Biochemist: A tryptophan sits among the aromatic and acidic residues of this site on a BrnT family toxin from Pseudomonadota. The binder is a 72-residue minibinder that meets it with two helices.

The target sequence is: MEITFDPAKDATNKRKHGCSLADAARFDWDTLIYEVDSRFDYGETRYRGLGYIGDRLHQVGFTFEGEAFRAISLRKANRREVRAYEQGNAST

The starting binder is: QNYEHLNLDEILRARDQAVRDFKEVRARLEKAQREDKGGSLKHEIQDLEAERMFDFVEYQKIMQRLKKLLAQ

The predicted pose of the binder on its target:
């Protein structure tokens, strides 16, 4: 039950977003919320998640490949995502 | 689940159980996917995928607790 990634996608993610896909191992998993990404037919089930790495909310694109959580993309969450996340957690 | 109150022996047992749970769900999912004809098992597959994700998250929480204990 490992976290994996494609090295070529990792290189692209670092260039575009300034973080490594390996950073997905640092998620605070209690904070992770996720949904199925149904915007396209990817030929496999893909997910989008929001969770904290350190003090910063991050968005992760991922799928499962066998026993592996395969990270596809990772970036800091944008302002709208942060507000939506905080509203969901403050709904009491 | 909250694993912060577990000692080393307890967290190691939780890890071993989480591995068994994940492997069981994976096996059930792979079987359902093989037997799925034209989407006949679509809802069962969706439920198993949700179970797999839940079990994966629990495993990560356990492993993070284990790392904290081993760093002390």

How should I read the comparisons?

Structural biologist: Every structure and every verdict on binding here comes from computation, with no experiment behind it. Each variant is compared with the parent, meaning the best design so far.

Biochemist: Take R26→F in the binder's first helix. The arginine lies against target E67 and forms a salt bridge with it.

Structural biologist: Predicted binding is weaker, so the parent stays. The model cannot place this variant reliably, which leaves no contacts to interpret. An aromatic ring may be a poor partner for that acidic loop.

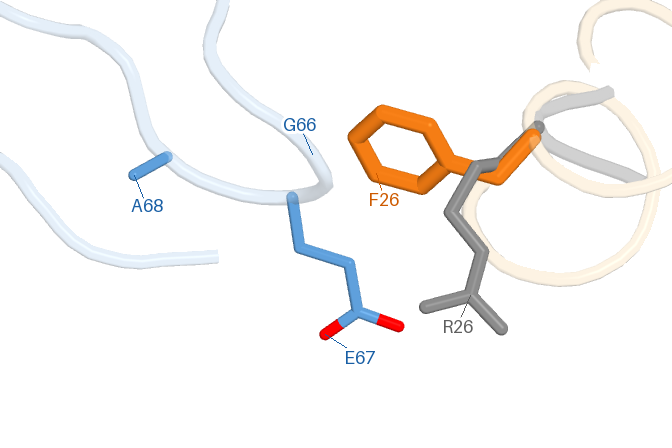
R26→F laid onto the parent's pose, with the old side chain in gray, the new one in orange and target G66, E67 and A68 in blue. These views use one predicted model apiece and draw its polar contacts as dashes; the text goes by what most predictions agree on, which may be fewer bonds.

Biochemist: What about F54→L in the second helix? The phenylalanine has no consistent contact with the target.

Structural biologist: The prediction is about the same, and F54 remains. Leucine makes no lasting contact either, so the swap probably changes little that the target encounters.

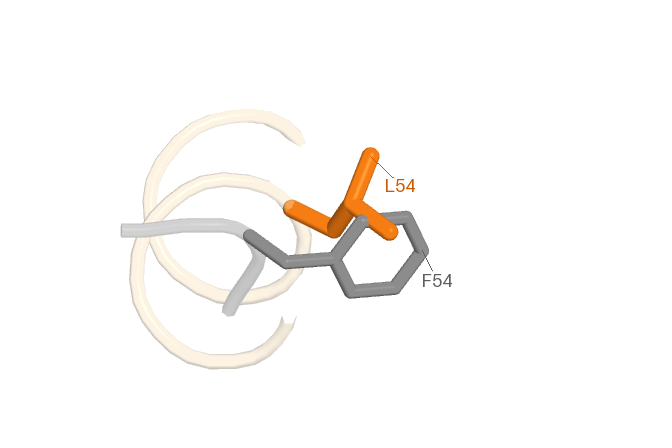
F54→L, with no target residue close enough to be drawn.

Biochemist: And R26→Q, again replacing the arginine paired with target E67?

Structural biologist: This variant is far more likely to bind, by the model, and becomes the parent. Q26 hydrogen-bonds to the backbone of target G66, while binder K23 takes up a salt bridge with E67. A smaller polar side chain seems to suit this loop, engaging its backbone and leaving the acid to a neighbor.

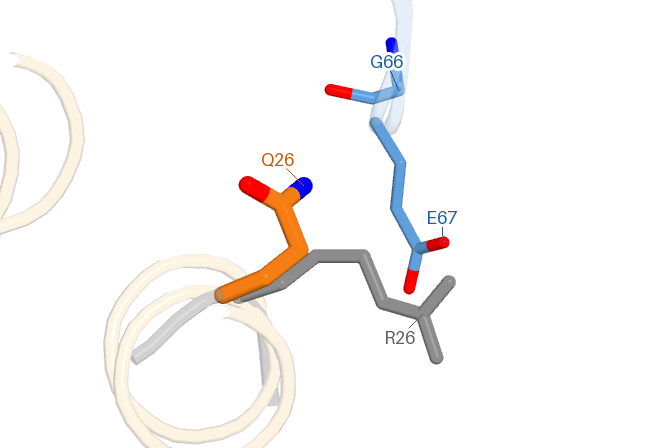
R26→Q beside target G66 and E67.

Biochemist: Binder M53, in the second helix, rests against target Y34, F62 and F64. What does M53→A do?

Structural biologist: It makes predicted binding far weaker and is not carried forward. Alanine touches target Y34, Y47 and F64, and backbone hydrogen bonds appear from binder E49 to target Y47 and binder F54 to target Y34. However, binder K23 and K61 lose their salt bridges, and binder E4 comes near the like-charged target D30. The binder may be settling into a position with poorer charge pairing.

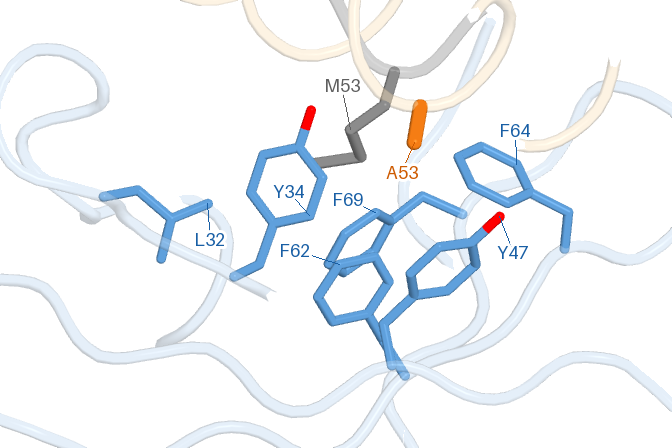
M53→A among target L32, Y34, Y47, F62, F64 and F69.

Biochemist: On the same helix, F56 contacts target M1, I3, W29, F64 and F69. How does F56→I fare?

Structural biologist: By the model, it is far less likely to bind, so F56 stays. No dependable pose emerges. I suspect that short, branched isoleucine cannot span this hydrophobic patch as an aromatic ring does.

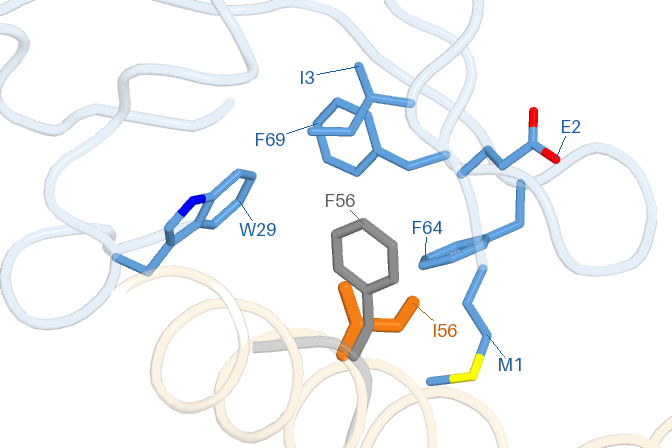
F56→I laid onto the parent's pose, with target M1, E2, I3, W29, F64 and F69.

Biochemist: What happens with R52→V? That second-helix arginine leans on target F64.

Structural biologist: Predicted binding is much weaker, and the parent is retained. Valine still touches F64, but binder V19 and F56 lose target M1, while other contacts form, including a hydrogen bond from binder Q33 to target T45. Arginine's length or polar tip may help set how the helices lie.

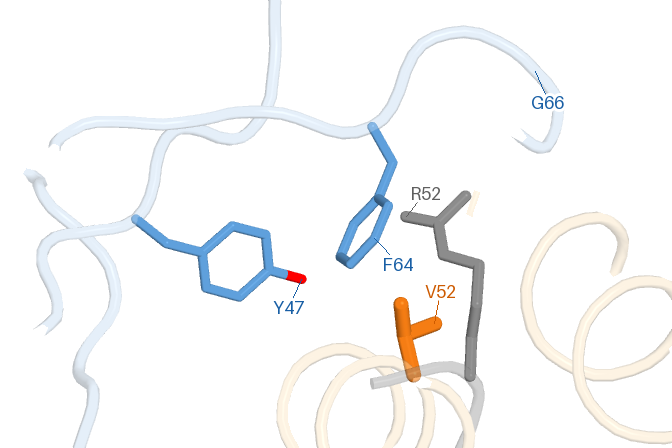
R52→V near target Y47, F64 and G66.

Biochemist: Suppose V19→S and Y59→I come together. These binder residues sit on different helices, and both touch target M1.

Structural biologist: The pair is far less likely to bind, by the model, and neither substitution is kept. I59 still reaches M1, whereas S19 has no stable contact. Reduced hydrophobic cover around the methionine could explain it, though this variant cannot apportion the loss.

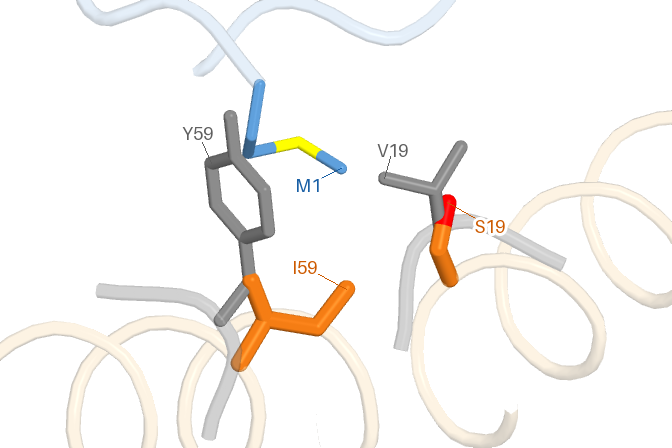
V19→S and Y59→I around target M1.

Biochemist: How about M53→F with Q64→Y, both in the second helix? M53 meets target Y34, F62 and F64, and Q64 hydrogen-bonds to the backbone of target A25 and F27.

Structural biologist: Together they give weaker predicted binding, so the parent stands. F53 contacts target L32, Y34 and F64, but Y64 finds no regular partner. Binder E49 switches from target T45 to Y47, and binder V19 loses target M1. Either the added bulk or the lost backbone bonds could be responsible.

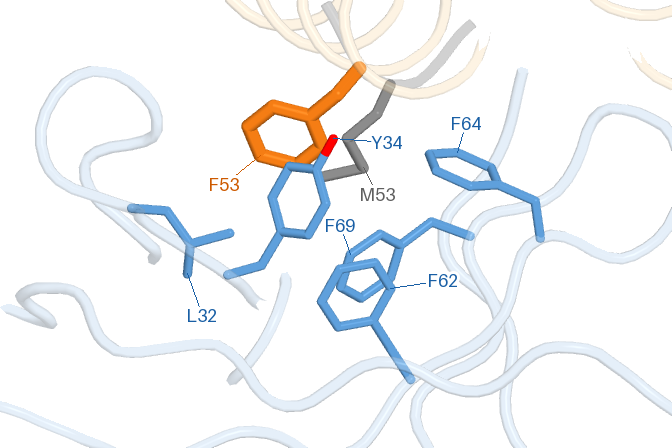
M53→F with target L32, Y34, F62, F64 and F69.

Biochemist: E4 lies in a loop near the binder's N-terminus, without a persistent target contact. What comes of E4→N?

Structural biologist: Predicted binding is stronger, and this is the new parent. N4 only grazes target D30. Binder Q26 gains contact with target E67, binder M53 with target Y47, and binder Q64 bonds to target D28 in place of the F27 backbone. Binder V57 loses target W29, and binder K61 loses its salt bridge to D30. The likely benefit is removing a negative charge near an acidic stretch of the target.

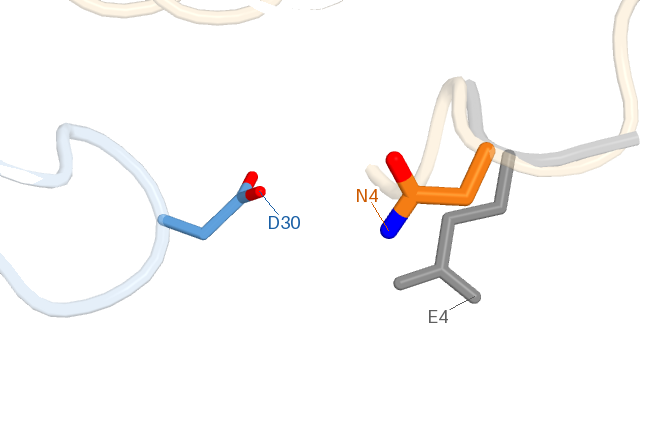
E4→N near target D30, with the old binder laid onto the new pose.

Biochemist: And V19→A, shortening the first-helix valine next to target M1?

Structural biologist: There is little change in predicted binding, and V19 stays. Alanine just brushes M1, which suggests that the valine's fuller contact contributes little.

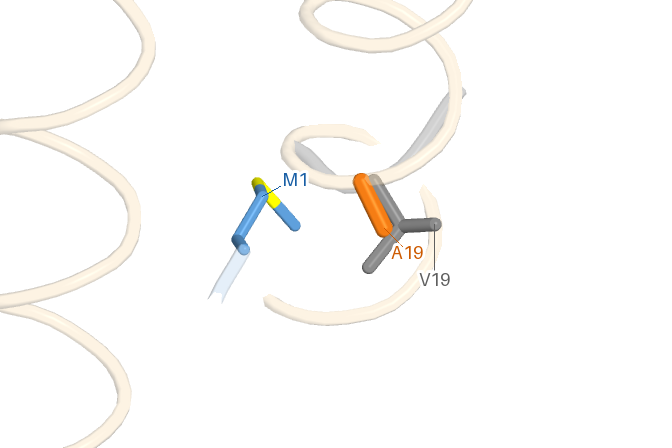
V19→A beside target M1.

Biochemist: What does N4→D do, given the asparagine's light contact with target D30?

Structural biologist: The model makes it less likely to bind, so N4 is kept. D4 has no sustained contact, and binder Q64 trades its hydrogen bonds with target D28 and D30 for one to the F27 backbone. Aspartate is nearly the same shape as asparagine, so charge repulsion is the probable cause.

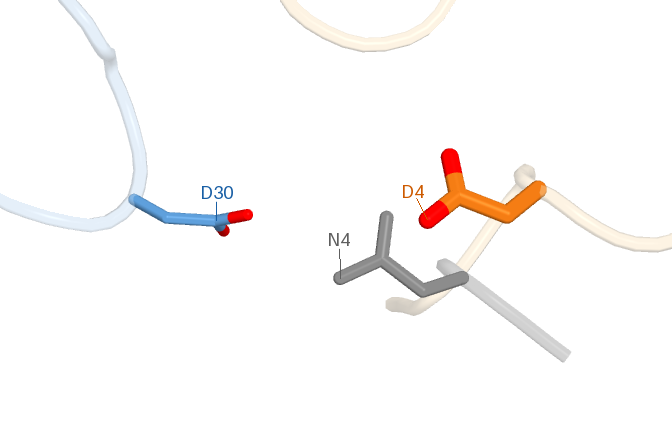
N4→D near target D30.

Biochemist: Binder K61, in the second helix, lies along target W29 and D30. What about K61→V?

Structural biologist: Predicted binding is far weaker, and the lysine stays. The variant has no trustworthy pose. Lysine can lay its long carbon chain against a tryptophan while holding a positive charge near an acid, and valine presumably supplies neither that reach nor that attraction.

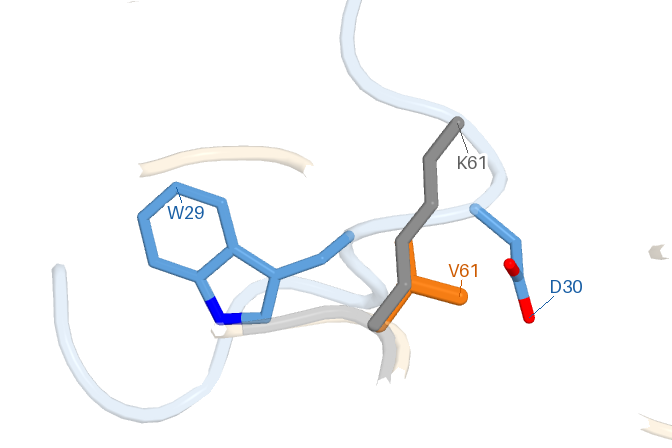
K61→V laid onto the parent's pose, beside target W29 and D30.

Biochemist: And R52→D combined with K61→V? Here R52 touches target F64 and hydrogen-bonds to the G66 backbone, while K61 meets target W29 and D30.

Structural biologist: This too is far less likely to bind, by the model, and is set aside. Its placement is uncertain. Aspartate may be unwelcome near target E67, but K61→V already causes a large drop alone, so the effect of D52 is unresolved.

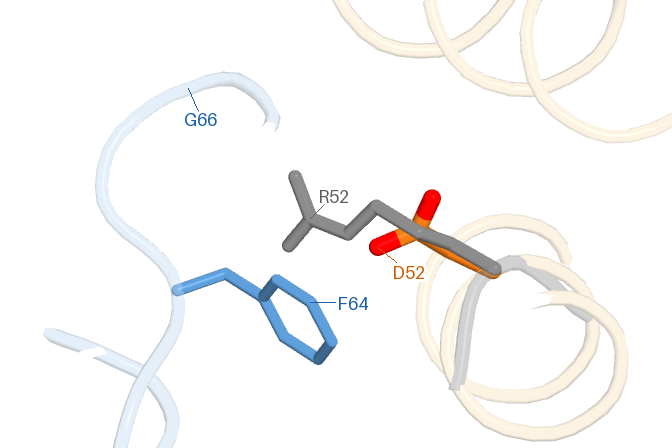
R52→D laid onto the parent's pose, with target F64 and G66.

Biochemist: Consider M53→A with D55→L. M53 now contacts target Y34, Y47, F62 and F64, while D55, on the same helix, has no steady partner on the target.

Structural biologist: The combination has stronger predicted binding and becomes the parent. A53 keeps target Y34, Y47 and F64, and L55 lightly touches target M1. Binder F54 gains a backbone hydrogen bond to target Y34, binder N4 bonds to target D30, and binder Q26 settles against target G66.

Alanine may let the helix approach the target's strands more closely. When M53→A stands alone in the earlier parent, binder E4 ends up near target D30, whereas this parent offers a neutral hydrogen-bonding partner there. That could explain the reversal, but D55→L is also new, so neither substitution can take the credit.

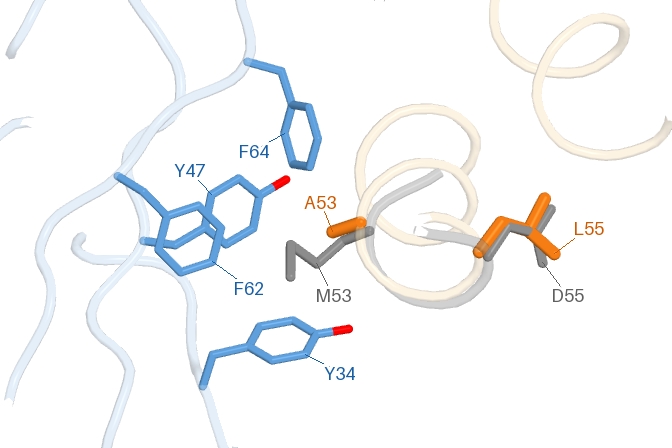
M53→A and D55→L, with target Y34, Y47, F62 and F64.

Biochemist: What about F56→Y? The binder's ring currently contacts target M1, E2, I3, W29, F64 and F69.

Structural biologist: It is about as likely to bind, by the model, so F56 remains. Tyrosine keeps M1, W29, F64 and F69 and adds a hydrogen bond to the M1 backbone. Binder Q26 loses target E67, and binder R52 loses its bond to target G66. The ring appears to be what matters, with no net gain from the hydroxyl.

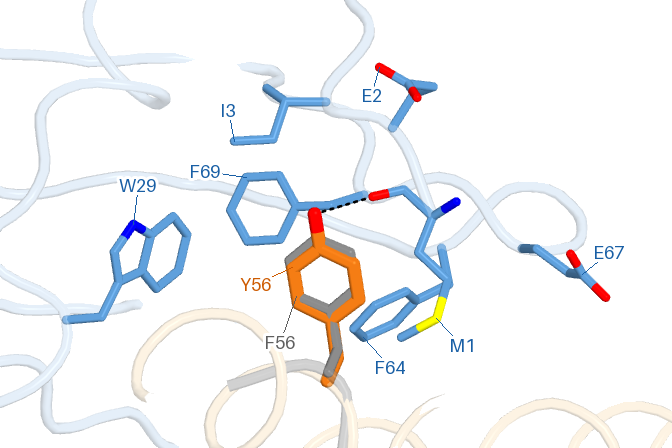
F56→Y among target M1, E2, I3, W29, F64, E67 and F69.

Biochemist: One helical turn along, binder Q60 rests on target W29. How does Q60→M compare?

Structural biologist: Predicted binding holds roughly level, and the parent is unchanged. Methionine also rests on W29, while binder F56 loses that tryptophan and binder Q26 loses target E67. Any benefit from a more hydrophobic side chain may be offset by those losses.

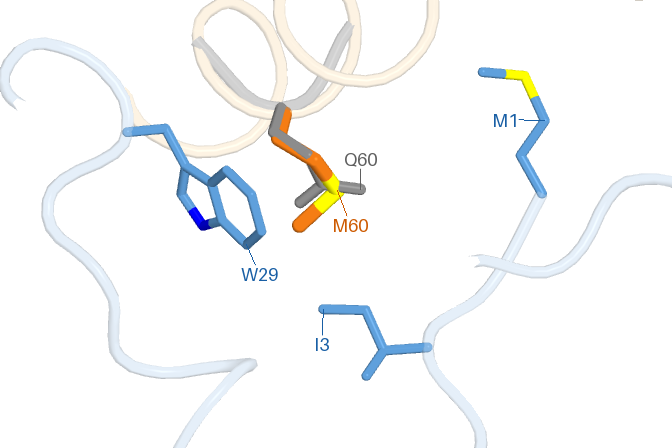
Q60→M with target M1, I3 and W29.

Biochemist: And N4→H, now that the asparagine hydrogen-bonds to target D30?

Structural biologist: The model sees about the same likelihood of binding, and N4 stays. Histidine also bonds to D30, consistent with this position accepting a hydrogen-bond donor that carries no negative charge.

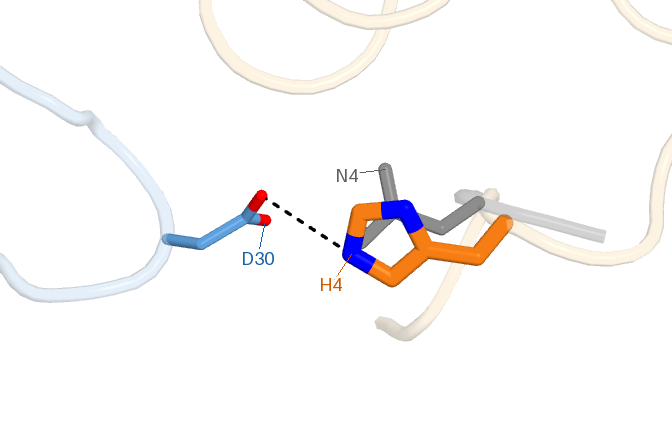
N4→H beside target D30.

Biochemist: What of K23→R with R52→G? K23, in the first helix, forms the salt bridge with target E67, and R52 contacts target F64 and the G66 backbone.

Structural biologist: Predicted binding is weaker, so neither is adopted. R23 only skims E67, and G52 has no consistent contact. Binder V19 regains target M1, but binder Q26, E49 and F56 lose links to target G66, Y47 and W29, respectively. The missing salt bridge, the missing side chain at 52 and glycine's tendency to loosen a helix could all contribute.

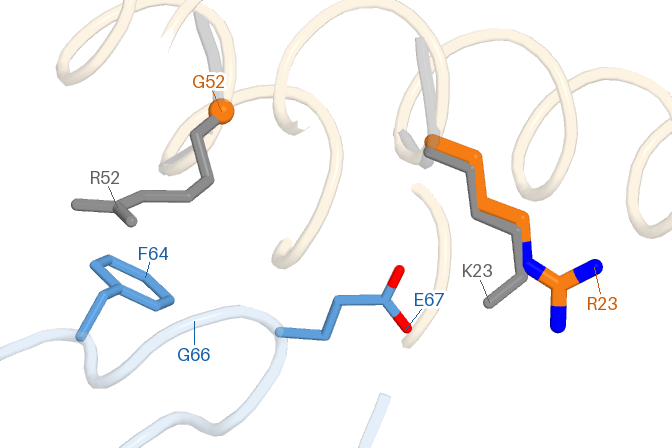
K23→R and R52→G near target F64, G66 and E67.

Biochemist: How does R52→L fare, replacing that same arginine against target F64 and G66?

Structural biologist: By the model, it is far less likely to bind, and R52 is retained. Leucine scarcely reaches F64, and binder K23 loses its salt bridge with target E67. Binder Q26 goes from resting against target G66 to bonding with its backbone, and binder V19 touches target M1. As with valine, hydrophobicity alone seems unable to replace arginine's reach and polar end.

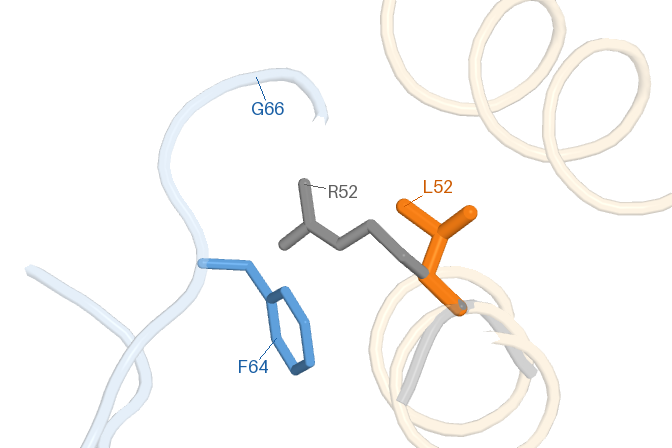
R52→L beside target F64 and G66.

Biochemist: Which design ranks highest overall?

Structural biologist: The one carrying E4→N, R26→Q, M53→A and D55→L. Its predicted binding is far stronger than that of the start, and its interface is modelled with confidence.

Its sequence is: QNYNHLNLDEILRARDQAVRDFKEVQARLEKAQREDKGGSLKHEIQDLEAERAFLFVEYQKIMQRLKKLLAQ

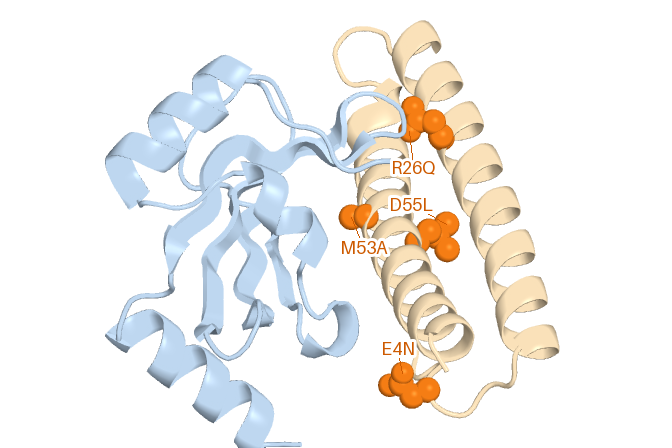
The whole final complex, with the target in pale blue, the binder in pale orange and the side chains that differ from the start as orange spheres.

Biochemist: So what does this target want from a binder?

Structural biologist: The predictions favor an aromatic ring, phenylalanine or tyrosine, at binder position 56, facing target M1, W29, F64 and F69. They favor long, basic side chains on either side: R52 against target F64 and the G66 backbone, and K61 against target W29 and D30.

Around that center, they favor matched polar groups. Binder Q26 and K23 suit the target's G66 and E67 loop, and asparagine or histidine at binder position 4 suits target D30. Binder Q64 and E49 add hydrogen bonds, and binder F22 and Y59 cover target M1, though no variant isolates their contributions. Alanine at binder position 53 is favored in the company of N4 and L55, and strongly disfavored with E4 and D55.

The things to avoid in the binder are branched aliphatic replacements at 52, 56 and 61, phenylalanine at 26, and an acid at 4, near the target's own acidic patch.